# Substitutions in a nanobody against a tetratricopeptide repeat protein

Our target was a tetratricopeptide repeat protein from Actinomycetes.

Target sequence: MMAEDLTRIYDRATFLFDNKEFVKAAELFAQLAQEEPDHLEVRMWLARAYYHSAQLGRAEEVLEAVVDRWPSEAYAHLLLARTLQRAGRADEGRQHLKIAEAMGLTE

Starting nanobody, numbered sequentially along the chain: EVQLVESGGRLVRTGGSLRLSCAASGYGFSDSLFGWFRQAPGKEREVVAAIFPEDGVTWYADSVKGRFTISRDNAKNTVYLQMNSLKPEDTAVYYCARARGPSGNPVSPESYDYWGQGTQVTVSS

Predicted structure:
Amino acid sequence: MMAEDLTRIYDRATFLFDNKEFVKAAELFAQLAQEEPDHLEVRMWLARAYYHSAQLGRAEEVLEAVVDRWPSEAYAHLLLARTLQRAGRADEGRQHLKIAEAMGLTE
Amino acid sequence: EVQLVESGGRLVRTGGSLRLSCAASGYGFSDSLFGWFRQAPGKEREVVAAIFPEDGVTWYADSVKGRFTISRDNAKNTVYLQMNSLKPEDTAVYYCARARGPSGNPVSPESYDYWGQGTQVTVSS
């Protein structure tokens, strides 16, 4: 896929996200993540789209992979903790919340 | 095209307060990581505060915790820095910075893709 095509998909996905079409945005961000699997920014967009469309299991899976690959991404730890809290599993996210707080993030 | 324009810098007395504004253009404002940096003469640019897209998620340098508050108004595409209990060591040019997306290391200038021209804050005795 050409770089120009990926840029168009990214722009469309962020436009959909801004208009709260989170399910549709997630579909496009998932496509981008397949094309560029080591792209942190795309994976964070995807996780946020799943989170805001209440696809909490999918958000969790993405965020677990993000923190495994980029363990210093404080924001990913925080969003993972919030995802687990929304799923009624706050205790499982406690370690991630503490990691984000140790890196200076405040709620 | 993304542009950032800071305003609000001026001379204030020690103990005073000041609010800086950063007007941002371009789409995606509500989904961007923003930061405020400052640079005093002869010193390196340093992060002061940062705000992530999700509600309530911020970062502050230890030197400003409890005195400075970063906020955003998504309706106005504007990021603010409320500075209270100002000290002479807060004297600097303050820069607004914006990442293309929602994540990044808030303390790293490399996390931010767009920068304003800066606004001068001077705190006198």

Every structure and every effect on binding here came from computational prediction, not from measurement.

## 1. Asp31Thr

We begin in the binder's CDR1 with Asp31Thr, predicted to bind more loosely than the starting nanobody, which remained our working design. Aspartate had rested against target Phe17 and Trp45 and formed a salt bridge with Arg48, though near the like-charged Asp18. Losing that bridge may have hurt, but the mutant could not be placed reliably.

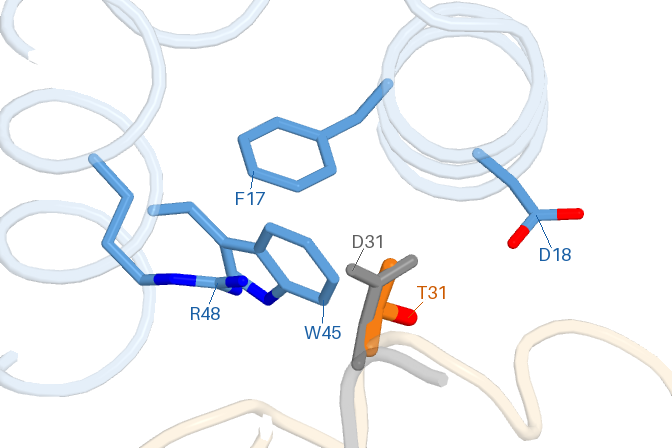
Asp31Thr, with the old side chain gray, the new one orange, and target Phe17, Asp18, Trp45 and Arg48 blue. These views use one predicted model apiece and draw its polar contacts as dashes; the text counts only contacts that most of the models share.

## 2. Val57Ala

Consider Val57Ala, in CDR2. Predicted affinity was essentially unchanged, so valine stayed. It had packed against target Tyr75, Leu78 and Leu105, whereas alanine only grazed Leu78 and Thr106. A new salt bridge from binder Asp55 to target Arg82 may have compensated.

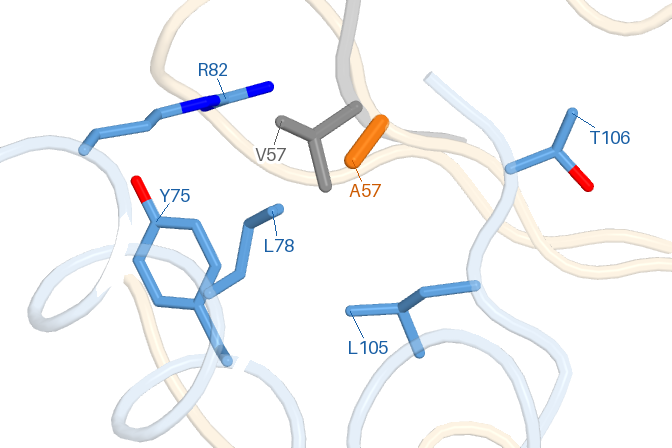
Val57Ala with target Tyr75, Leu78, Arg82, Leu105 and Thr106.

## 3. Ser103Tyr

The binder's CDR3 was changed by Ser103Tyr, and modelled binding was impaired. Serine had sat against target Met44, where an aromatic ring may have been too bulky, although the mutant gave no dependable structure to check.

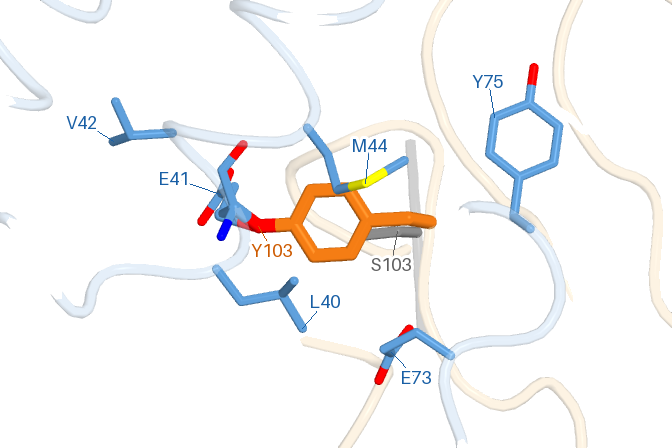
Ser103Tyr with target Met44, Glu73 and Tyr75.

## 4. Pro102Trp

Next door came Pro102Trp, predicted to be far looser than the working design. Proline had nestled against target Trp45 and Arg48. With tryptophan, the binder's placement became uncertain, perhaps because the large ring did not fit.

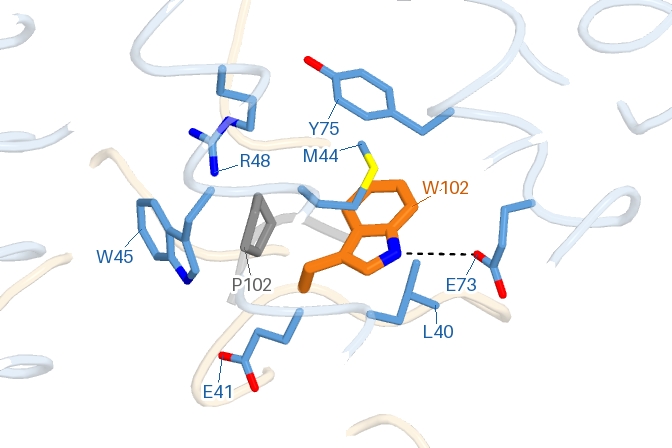
Pro102Trp with target Met44, Trp45 and Arg48.

## 5. Pro53Trp

Take Pro53Trp, in CDR2. Computed affinity stayed about level, and proline was retained. It had touched target Arg48 and Tyr75, while tryptophan found no lasting partner. New hydrogen bonds, from binder Ser30 to target Asp18 and binder Asp55 to target Tyr75, possibly offset the loss.

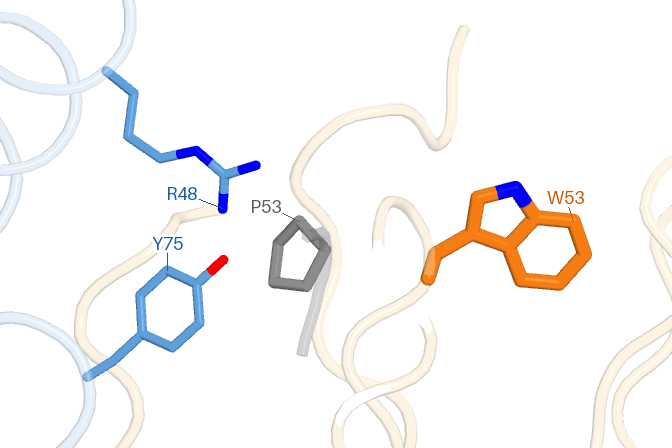
Pro53Trp with target Arg48 and Tyr75.

## 6. Pro102Ser

When the binder received Pro102Ser, predicted binding suffered, and no trustworthy complex emerged. Serine is small, so bulk could hardly be the whole story here. Proline's ring probably both stiffened the loop and fitted against target Trp45 and Arg48.

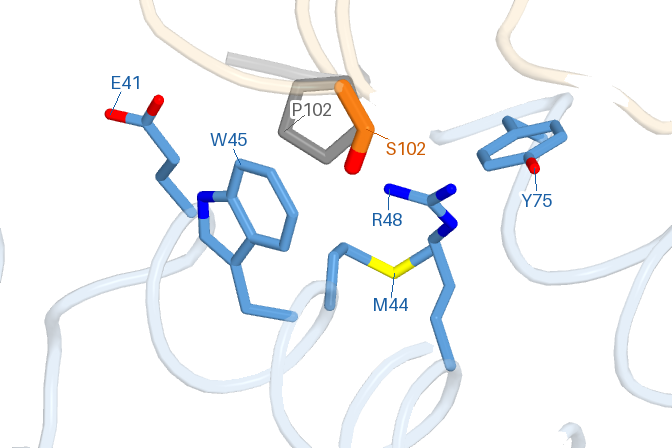
Pro102Ser with target Trp45 and Arg48.

## 7. Tyr27Gly

Over in CDR1, Tyr27Gly was predicted to be much like the working design, and was not kept. Tyrosine had only brushed target Thr14 and Asp18, and glycine made no stable contact, so there was apparently little to lose.

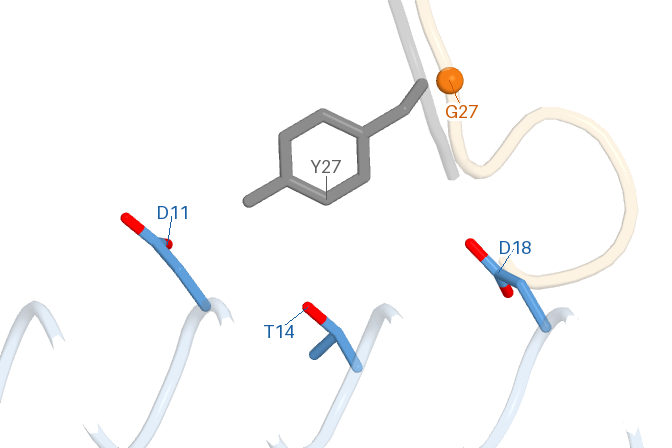
Tyr27Gly with target Asp11, Thr14 and Asp18.

## 8. Val57Gln and Arg100Lys

Now consider a pair, Val57Gln in CDR2 and Arg100Lys in CDR3. Expected affinity fell sharply. Valine had occupied a hydrophobic patch around target Leu78, while arginine had skimmed target Tyr10 and Glu41. Polar glutamine may have suited that patch poorly, but with two substitutions and no reliable structure, we cannot assign blame.

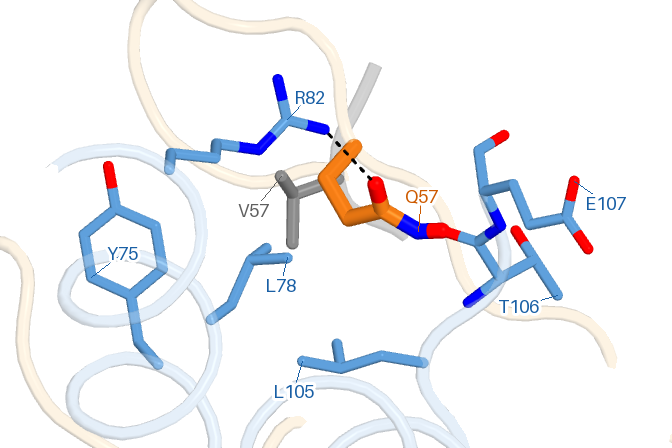
Val57Gln with target Tyr75, Leu78 and Leu105.

## 9. Asp31Asn

The binder was changed by Asp31Asn. Predicted binding was enhanced, and this mutant became the working design. Asparagine preserved the packing against target Phe17 and Trp45, and replaced the salt bridge with hydrogen bonds to both Asp18 and Arg48. An amide can donate and accept hydrogen bonds, so it plausibly removed the repulsion from target Asp18 while keeping a shape that threonine lacked.

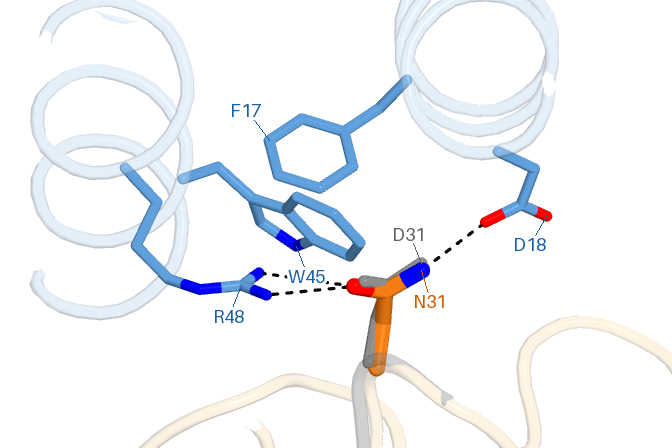
Asp31Asn with target Phe17, Asp18, Trp45 and Arg48.

## 10. Trp59His and Arg100Asn

Then came Trp59His with Arg100Asn, about level with the working design in predicted binding. In CDR2, tryptophan had hydrogen-bonded to the target backbone at Met103 and covered Gly104 and Leu105. Histidine bonded to and packed against target Gly104, perhaps an adequate exchange. Binder position 100 lost only glancing contacts. Neither substitution was carried forward.

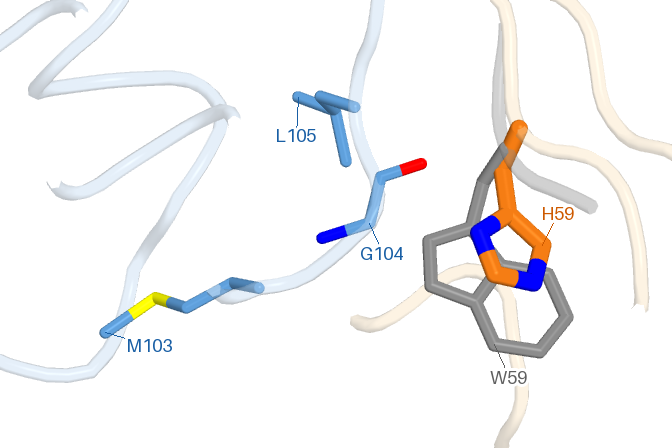
Trp59His with target Met103, Gly104 and Leu105.

## 11. Pro102Glu

Look at Pro102Glu. Computed affinity was greatly lowered, and the mutant found no convincing position on the target. A flexible, charged side chain was presumably a poor replacement for the compact ring against target Trp45, even with the positive Arg48 nearby.

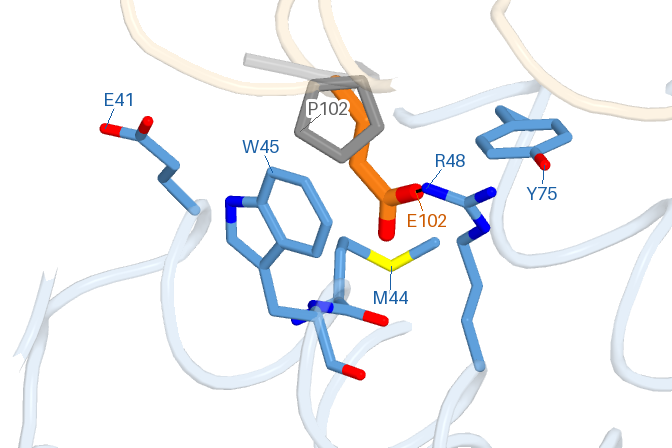
Pro102Glu with target Glu41, Trp45 and Arg48.

## 12. Gly28Leu

CDR1 was changed by Gly28Leu, and modelled binding improved, so leucine joined the working design. Glycine had scarcely reached target Asp18. Leucine lay against both Thr14 and Asp18 on that helix, and binder Tyr27 gained a hydrogen bond to target Thr14. The added side chain seemed to fill unused space and settle the loop.

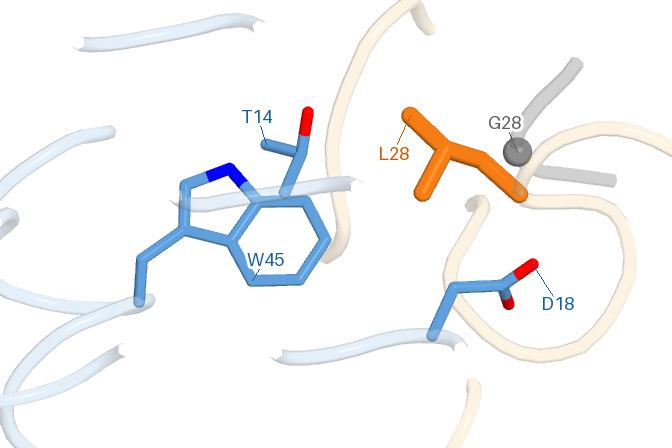
Gly28Leu with target Thr14, Asp18 and Trp45.

## 13. Pro102Ile

Back in CDR3, Pro102Ile was predicted to be looser than the working design. Isoleucine packed against target Met44, Arg48 and Tyr75 but gave up proline's contact with Trp45. Binder Thr58 also lost a hydrogen bond to target Thr106. Hydrophobicity alone apparently could not replace proline.

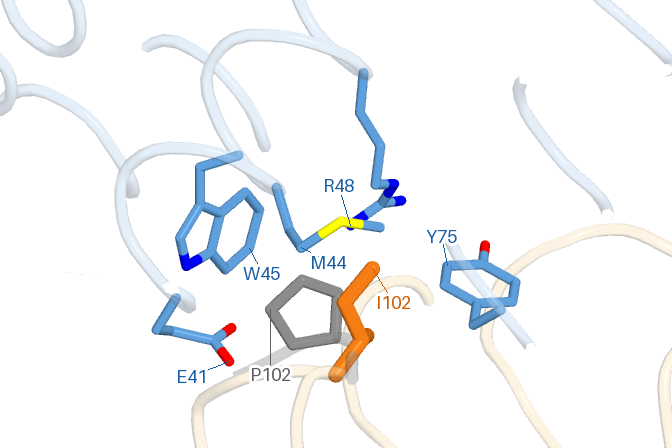
Pro102Ile with target Met44, Trp45, Arg48 and Tyr75.

## 14. Ser32Val

Consider Ser32Val, in CDR1. Predicted affinity rose, and the substitution was kept. Neither residue held a steady contact with the target, so the effect was probably indirect, through the loop's shape. Binder Tyr27 now packed against target Thr14 and Asp18, and binder Leu28 gained a backbone hydrogen bond to that aspartate, although binder Val57 left target Tyr75.

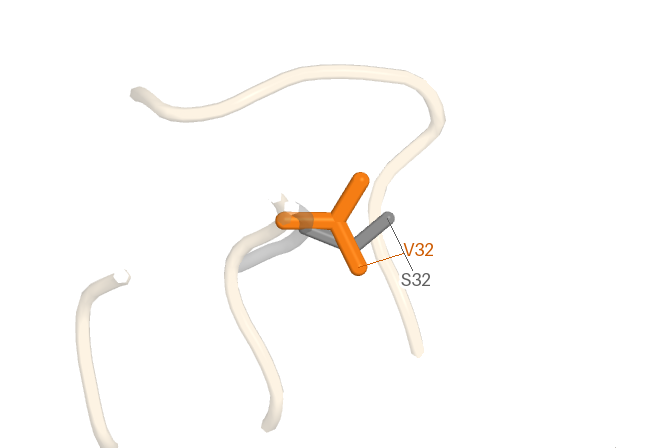
Ser32Val, with no target residue near enough to draw.

## 15. Leu28Met

The binder was altered by Leu28Met, and computed binding weakened. Methionine touched the same target residues as leucine, namely Thr14, Asp18 and Trp45, but the backbone hydrogen bond to Asp18 disappeared. Branched leucine may have positioned the loop better than flexible methionine.

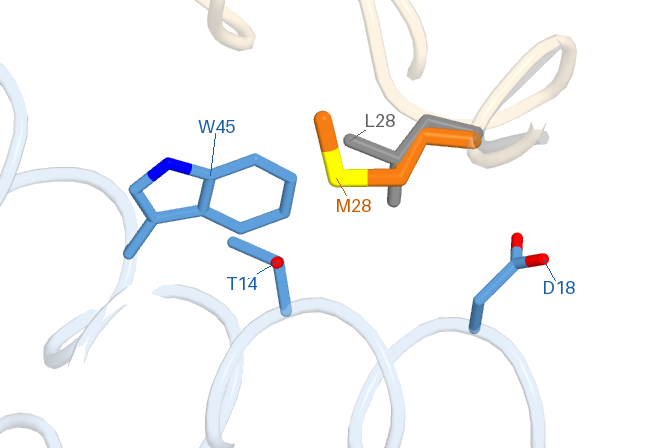
Leu28Met with target Thr14, Asp18 and Trp45.

## 16. Asn31Asp

Next was Asn31Asp, expected to be far looser than the working design. Aspartate recovered the salt bridge to target Arg48 but lost the hydrogen bond to Asp18 and the packing against Phe17 and Trp45. Binder Tyr27 and Leu28 also came away from target Thr14. Repulsion from target Asp18 likely outweighed the bridge.

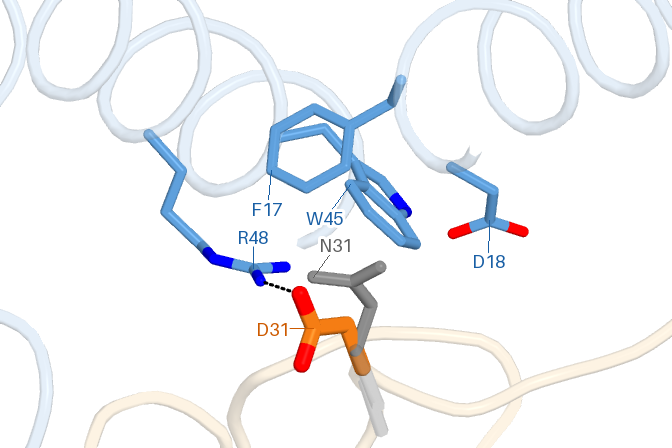
Asn31Asp with target Phe17, Asp18, Trp45 and Arg48.

## 17. Asn105Gln and Val107Ser

Take Asn105Gln and Val107Ser together, in CDR3. Modelled affinity was raised, and both entered the working design. Neither original residue had consistently touched the target, nor did the new serine. Glutamine, one carbon longer than asparagine, hydrogen-bonded to target Glu73 and the backbone of Ser72. That reach offered a plausible explanation, but neither substitution was tested alone.

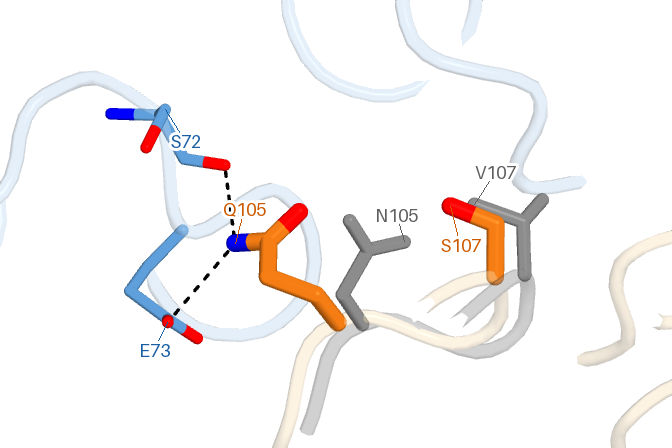
Asn105Gln and Val107Ser with target Ser72 and Glu73.

## 18. Pro102Glu

This updated binder was changed by Pro102Glu, and predicted binding was severely impaired. Glutamate formed a salt bridge with target Arg48 but lacked proline's contact with Trp45. Meanwhile, binder Glu54 lost its own bridge to that arginine, suggesting that the new charge merely competed for an occupied partner.

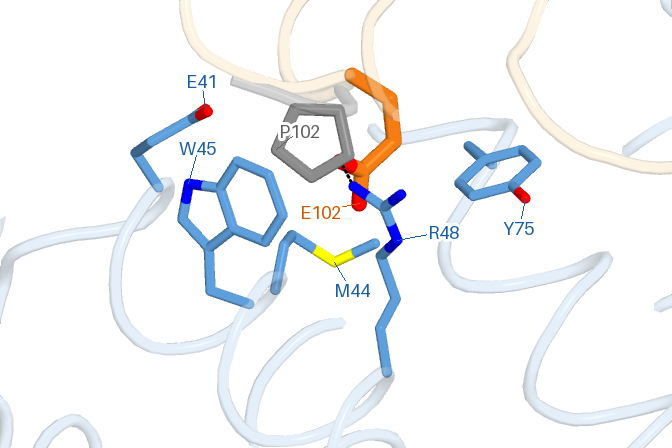
Pro102Glu with target Met44, Trp45, Arg48 and Tyr75.

## 19. Asn31Lys

Turn to Asn31Lys, predicted to be far looser than the working design. Lysine still lay against target Phe17 and Trp45, but asparagine's hydrogen bonds to Asp18 and Arg48 gave way to a backbone bond to Arg48 alone. Between these opposite target charges, neither charge seemed to serve as well as the neutral amide.

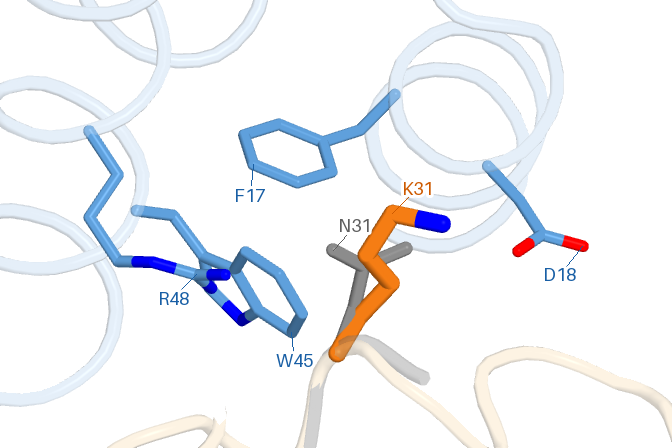
Asn31Lys with target Phe17, Asp18, Trp45 and Arg48.

## What the predictions favored

The best design was mutant 17, carrying Gly28Leu, Asp31Asn, Ser32Val, Asn105Gln and Val107Ser. It was predicted to bind far better than the start, with a confidently modelled interface.

Final sequence: EVQLVESGGRLVRTGGSLRLSCAASGYLFSNVLFGWFRQAPGKEREVVAAIFPEDGVTWYADSVKGRFTISRDNAKNTVYLQMNSLKPEDTAVYYCARARGPSGQPSSPESYDYWGQGTQVTVSS

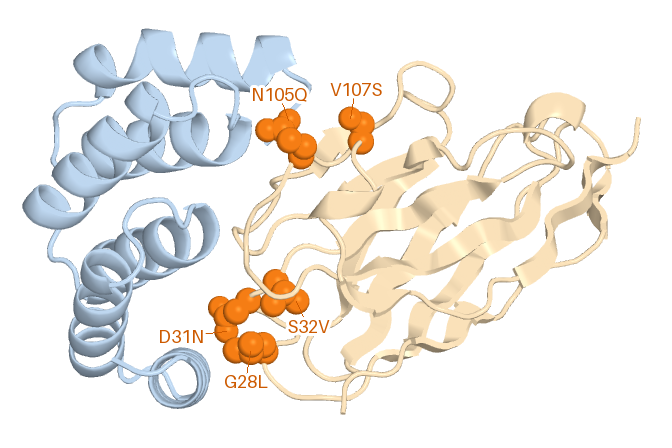
The final complex, with the target pale blue, the binder pale orange and the substituted side chains as orange spheres.

So what did this target want? In the binder's CDR1, the predictions favored leucine at 28 against target Thr14, Asp18 and Trp45, and asparagine at 31 linking target Asp18 and Arg48. Valine at 32 appeared to help indirectly.

In CDR2, binder Glu54 paired with target Arg48 and binder Thr58 hydrogen-bonded to target Thr106, while the binder's hydrophobic Phe52, Val57 and Trp59 covered target Tyr75, Leu78 and Leu105. Positions 52, 54 and 58 were never varied, and 53, 57 and 59 tolerated some change without gain.

In CDR3, the predictions favored proline at 102 against target Trp45 and Arg48, and small serine at 103. They also favored glutamine at 105, reaching target Ser72 and Glu73, in combination with serine at 107.

They argued against threonine or either charge at binder position 31, methionine at 28, tyrosine at 103, the pairing of Val57Gln with Arg100Lys, and every replacement tried for Pro102.